User: Which surface of this bacterial HMA domain-containing protein does the nanobody cover?

Target: MKHLLLVVSLGLSLTSLNGFTTPSYKVTVNGMVCSFCAQGIEKKMKALSETKDVYVGLKNRLVVVEVKDGLTLSQDVIRKIIKDAGYEVKSIEVSEHPIEHIKSGADK

Starting nanobody: QVQLQESGGGLVQAGGSLRLSCAASGSTFSEYEVGWYRQAPGKQREFVAISYGTETEYAGSVKGRFTISRDNAKNTVYLQMNSLEPEDTAVYYCNVKTRDGQYWGQGTQVTVSA

Structure prediction before any mutation:
Amino acid sequence: MKHLLLVVSLGLSLTSLNGFTTPSYKVTVNGMVCSFCAQGIEKKMKALSETKDVYVGLKNRLVVVEVKDGLTLSQDVIRKIIKDAGYEVKSIEVSEHPIEHIKSGADK
Amino acid sequence: QVQLQESGGGLVQAGGSLRLSCAASGSTFSEYEVGWYRQAPGKQREFVAISYGTETEYAGSVKGRFTISRDNAKNTVYLQMNSLEPEDTAVYYCNVKTRDGQYWGQGTQVTVSA
Repeated sequence: MKHLLLVVSLGLSLTSLNGFTTPSYKVTVNGMVCSFCAQGIEKKMKALSETKDVYVGLKNRLVVVEVKDGLTLSQDVIRKIIKDAGYEVKSIEVSEHPIEHIKSGADK
Repeated sequence: QVQLQESGGGLVQAGGSLRLSCAASGSTFSEYEVGWYRQAPGKQREFVAISYGTETEYAGSVKGRFTISRDNAKNTVYLQMNSLEPEDTAVYYCNVKTRDGQYWGQGTQVTVSA
């Protein structure tokens, strides 16, 4: 008649459910040097229903697509947009950081 | 609105050179991205070289062997292709990207024999 105290699984730790972060795709694009061409890419990425935000850094040939919470975005869709714009995807890296952190270089 | 005319393709032995030319119509050629793309049989079109302002970019497979240049006064872009390899065999397309869209030439065949 002891041991009832061990039901301390109080799930209080489940408050950690607030730790979810939105995935971002860091896309390095070979050939993307033209500013109005990059704007076209940005517009198409922003038009995707899954997209929360987009950043384009011409100097680094970088396109960052932040995905809305709870949604997924296929990398194949990203690759098609870049290829249809006339460029080549060098790499795609997945980051758990939001765009603002990536812009500051916090998550390379 | 932009019309493109390529020339300079042909048959060449491996190790050889070719120079492609593309004349473009338009009033502000210097403001546009111009470039070369290629499509080999059974493959998707791929970027080769791009010129925009003072910037140039090359596909990794051609860097060091190919050189893009432009003559804004003549509205012409060139591709000097040196040390050609059989893998360079493709139809080469001139491309111009403007604020209104992009424009393609009809293509010129480059064939590199072993």

Advisor: With each chain numbered sequentially, it covers the target's G31 to C34 loop, the helix carrying F36 and C37, and a neighboring stretch from D84 to Y87, with N30 and R61 at the edge. All structures and binding changes here are computed, not measured.

User: What does Y52W/E57S do to the nanobody?

Advisor: It is expected to reduce affinity. In CDR2, Y52 rests against target V33, C34 and F36, while E57 forms a salt bridge with target R61. Serine cannot keep that charge pair, but the mutant has no reliable placement to show which edit matters.

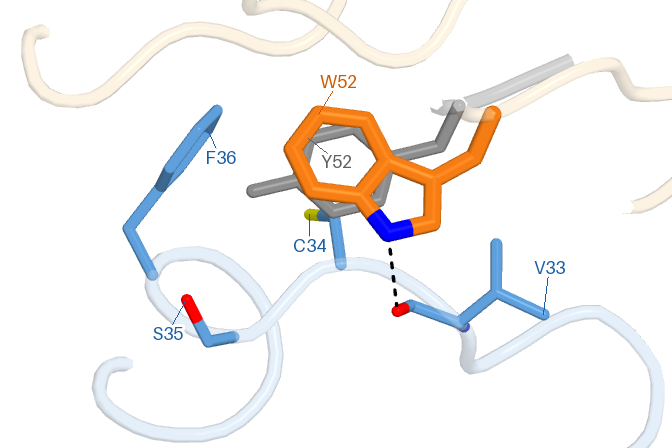
Y52W beside target V33 to F36, with the old side chain gray, the new orange and target residues blue. Throughout, dashed lines are the polar contacts of just the one model drawn; the discussion ignores those that don't recur across predictions.

User: And E33M/Y52W?

Advisor: This is a predicted loss, with the binding geometry uncertain. E33 in CDR1 touches target C34 and hydrogen-bonds to target Y87, a bond methionine is ill-suited to replace.

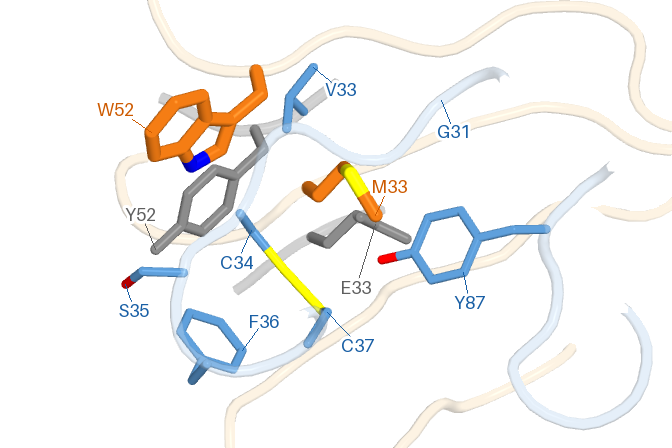
E33M/Y52W with target G31, V33 to C37 and Y87.

User: How about Y32R/Y52F?

Advisor: The mutant is less likely to bind, by the model. Y32 in CDR1 only grazes target F36, and F52 keeps a ring while shedding the hydroxyl. With no dependable pose, the cause stays open.

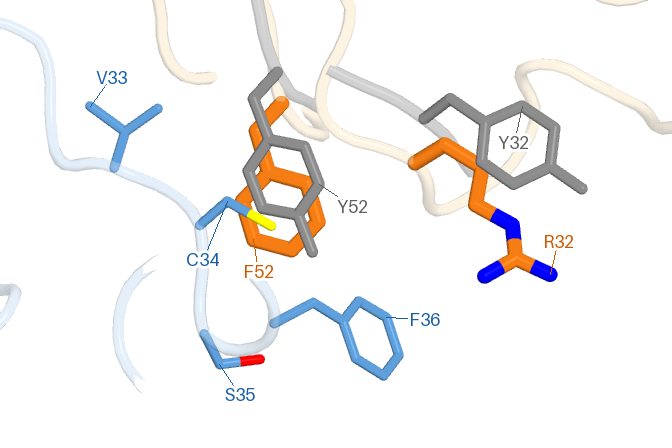
Y32R/Y52F near target V33 to F36.

User: What about I50L/Y52N/Q102R?

Advisor: It is predicted to destabilize the complex, and no clear pose emerges. The edits reshape a CDR2 contact with target G31 and Y87, remove the ring at 52, and replace the CDR3 glutamine bonded to target D84's backbone. Any could contribute.

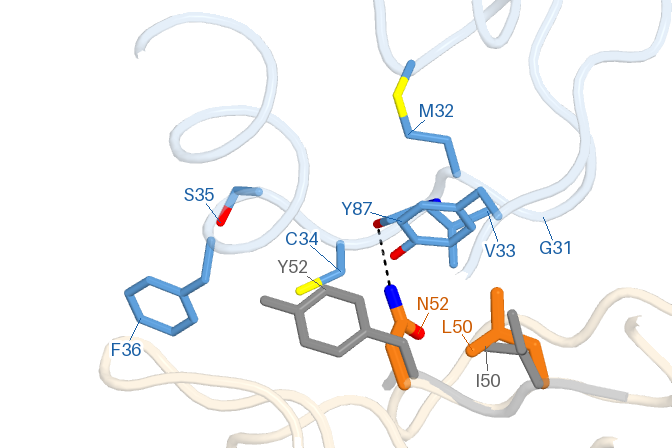
I50L/Y52N with target G31 to F36 and Y87.

User: And I50L/E57D/R99K?

Advisor: The modelled interface deteriorates, leaving the placement unresolved. Charges are preserved, but aspartate has less reach toward target R61, as does lysine, in CDR3, toward target F36. Shape may matter here.

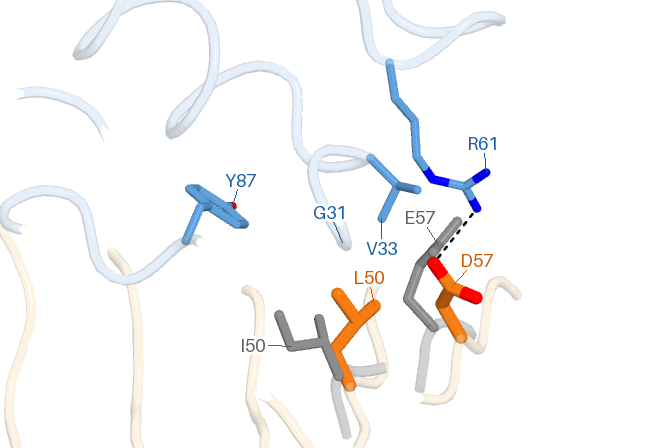
I50L/E57D near target G31, V33, R61 and Y87.

User: What about I50S/Y52W?

Advisor: This is a large predicted gain, and it becomes the incumbent. S50 gives up isoleucine's contacts with target G31 and Y87. W52 keeps tyrosine's partners, adds target S35 and hydrogen-bonds to target V33's backbone.

The pose shifts: binder E31, R99 and D100 gain contacts with target F36, Q39 and K44, respectively, while framework F47 leaves target N30 and G31. Both earlier W52 mutants kept I50, so the smaller serine may make room for this arrangement, though neither edit is tested alone.

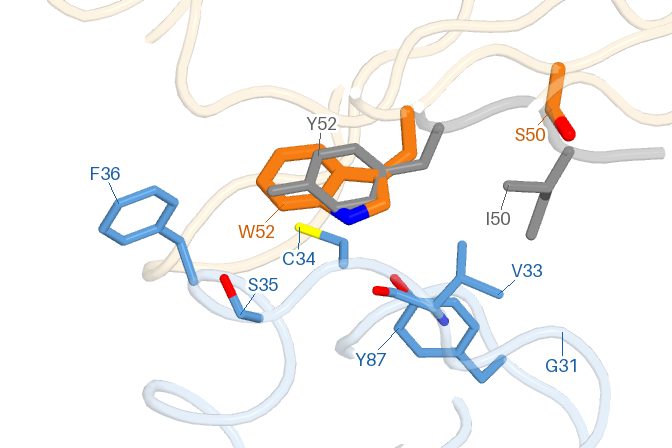
I50S/Y52W with target G31, V33 to F36 and Y87.

User: From that incumbent, what does K97R/G101Q do?

Advisor: It is expected to reduce affinity sharply, with no trustworthy pose. In CDR3, K97 lies against target G86 and Y87, and G101 skims target K44, D84 and A85. Larger side chains might crowd this area.

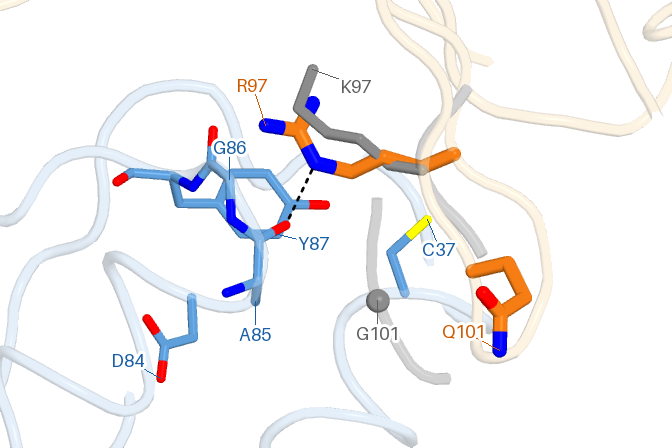
K97R/G101Q near target C37 and D84 to Y87.

User: And W52F/K97N?

Advisor: The model finds binding far less likely and settles on no pose. Phenylalanine lacks the indole's breadth along target V33 to F36, and asparagine lacks lysine's charge and reach toward target G86 and Y87.

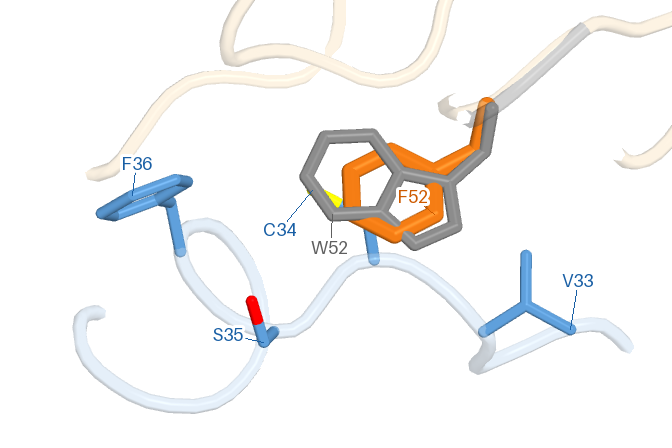
W52F, overlaid on the incumbent's pose, beside target V33 to F36.

User: How about D100N/G101Y?

Advisor: A large loss is predicted, with the geometry undetermined. D100 bonds to target K44 through its backbone, which asparagine retains. The lost negative charge or a bulky ring replacing glycine could be responsible.

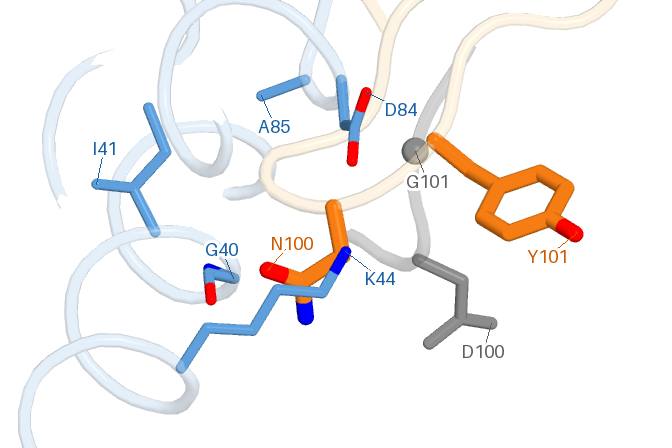
D100N/G101Y, overlaid on the incumbent's pose, near target G40, I41, K44, D84 and A85.

User: And R99F/D100S/G101L?

Advisor: The modelled interface deteriorates. F99 touches target F36, Q39, G40 and K43 but loses arginine's hydrogen bond to Q39, and neither S100 nor L101 holds a contact. As the pose shifts, binder E33 gains backbone partners at target V33 and C34, while W52 loses its hydrogen bond and its contact with target F36. The gains apparently fail to compensate.

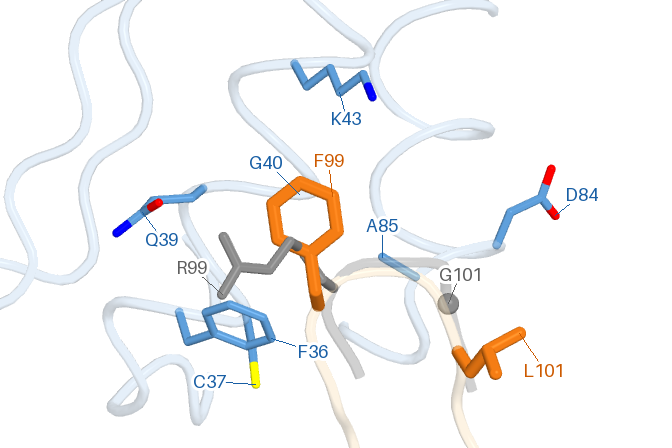
R99F/G101L with target F36, C37, Q39, G40, K43, D84 and A85.

User: What does Y32S/E57S/T98F do?

Advisor: It is predicted to stabilize the complex and becomes the incumbent. Position 32 has no lasting contact before or after. E57 had already lost its salt bridge, and S57 just brushes target V33 and R61. In CDR3, position 98 trades a faint contact with target C37 for one with F36.

The pose moves, letting binder E33 hydrogen-bond to the backbone of target V33 and C34, while the W52 bond to V33 and R99 bond to Q39 disappear. The benefit may be indirect, although the previous mutant gained those E33 bonds and still lost ground.

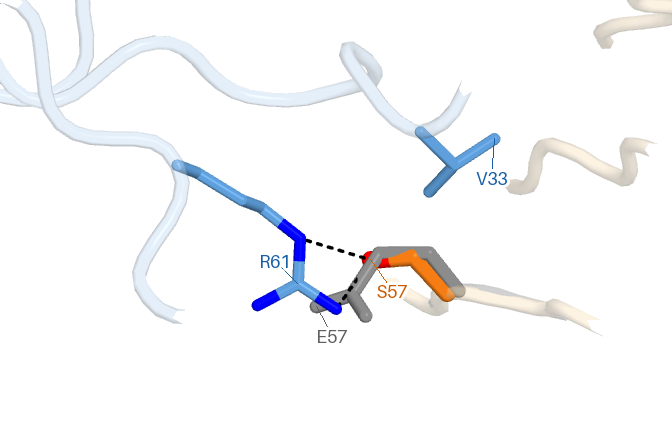
E57S near target V33 and R61, with the old binder overlaid on the new pose.

User: From there, what about E55D/S57G?

Advisor: It is expected to reduce affinity greatly, and the placement becomes unclear. Both CDR2 residues only graze target V33, with S57 also near R61, so contacts hardly explain this. Glycine might loosen the loop.

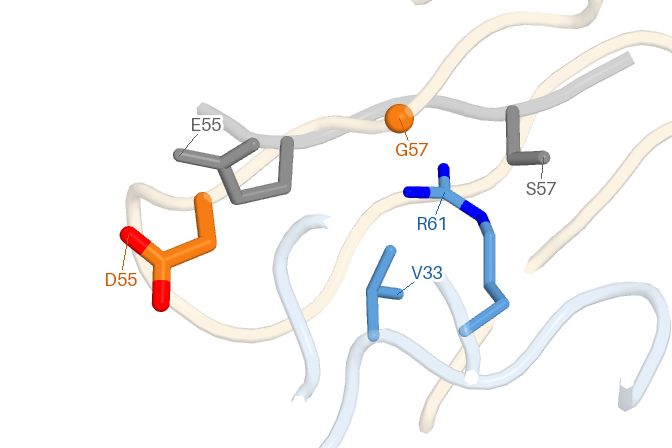
E55D/S57G near target V33 and R61.

User: And W52F/S57H/K97R?

Advisor: A large loss is predicted. F52 drops tryptophan's contact with target S35, while H57 settles against target N30 and R61. R97 keeps lysine's contacts and adds hydrogen bonds to target Y87 and the A85 backbone. Extra bonds evidently do not guarantee a better prediction.

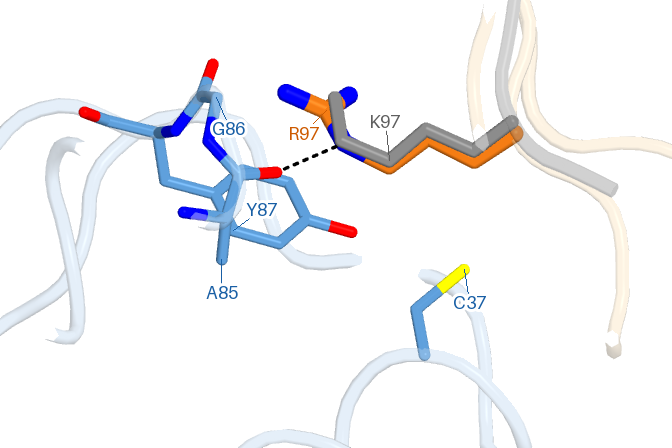
K97R with target C37, A85, G86 and Y87.

User: How about S50H/S51Y/K97R?

Advisor: The complex is predicted to be strongly destabilized, with no convincing pose. In the incumbent, S50 hydrogen-bonds to target G31's backbone, S51 skims target V33, and K97 bonds to target G86's backbone. Two new rings in CDR2 might obstruct that close approach, though R97 could also contribute.

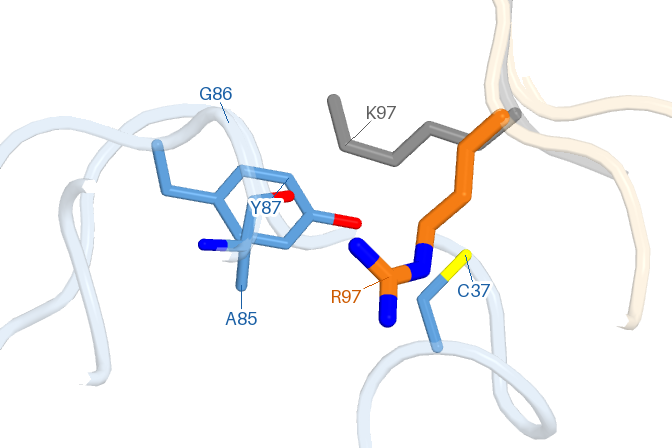
K97R, overlaid on the incumbent's pose, near target C37, A85, G86 and Y87.

User: And E33Q/W52Y?

Advisor: The modelled interface deteriorates markedly. Q33 keeps glutamate's hydrogen bonds and adds one to target G31's backbone, but loses the charge and the contact with target C37. Y52 misses target S35. Framework F47 and W104 also lose target E88 and G86, respectively, suggesting a poorer overall fit.

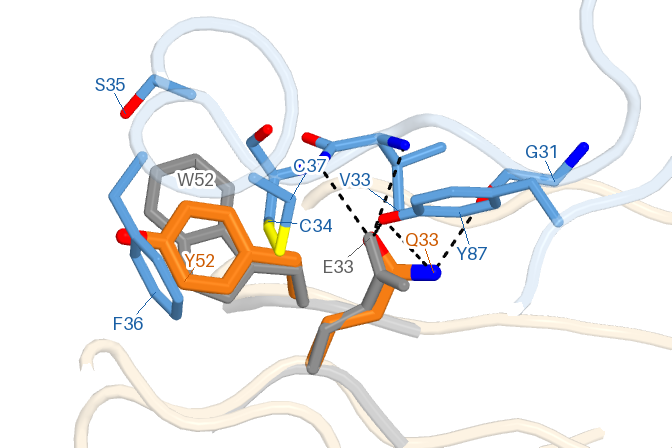
E33Q/W52Y with target G31, V33 to C37 and Y87.

User: What about T28D/G53E?

Advisor: It is expected to enhance affinity and becomes the incumbent. Neither position, in CDR1 and CDR2 respectively, holds a target contact before or after. Added negative charge or altered loop shape might help, but the contacts give no explanation.

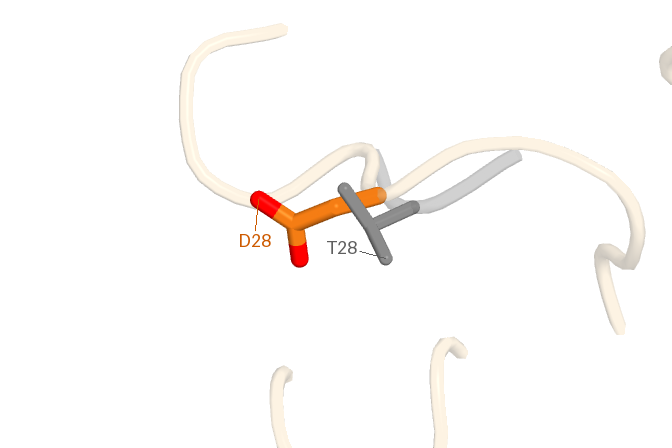
T28D, with no target residue close enough to draw.

User: Which design is best overall, and what does this target want?

Advisor: The best carries T28D/Y32S/I50S/Y52W/G53E/E57S/T98F, with a confidently modelled interface and a large predicted gain over the start.

Final nanobody: QVQLQESGGGLVQAGGSLRLSCAASGSDFSESEVGWYRQAPGKQREFVASSWETETSYAGSVKGRFTISRDNAKNTVYLQMNSLEPEDTAVYYCNVKFRDGQYWGQGTQVTVSA

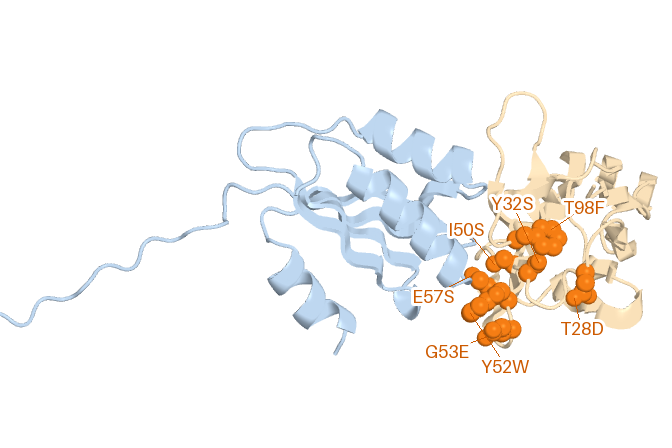
The final complex, target pale blue and binder pale orange, with side chains that differ from the start as orange spheres.

The predictions favor a small polar residue at binder position 50 against target G31, paired with a broad tryptophan at 52 over target V33, C34 and S35. They favor glutamate at 33, bonding to target Y87 and the V33 and C34 backbone, and lysine at 97, reaching target C37, G86 and Y87.

Around these, binder R99 meets target F36, and Q102 bonds to target D84's backbone. Framework Y37, R45 and W104 engage the target's G86 region, and F47 covers target N30, G31 and E88. A salt bridge to target R61 appears dispensable.

The predictions disfavor mutants with smaller rings at 52, replacements at 33 or 97, rings at 50 and 51, or bulk at 101. Every edit came with others, so these preferences remain inferences from combinations.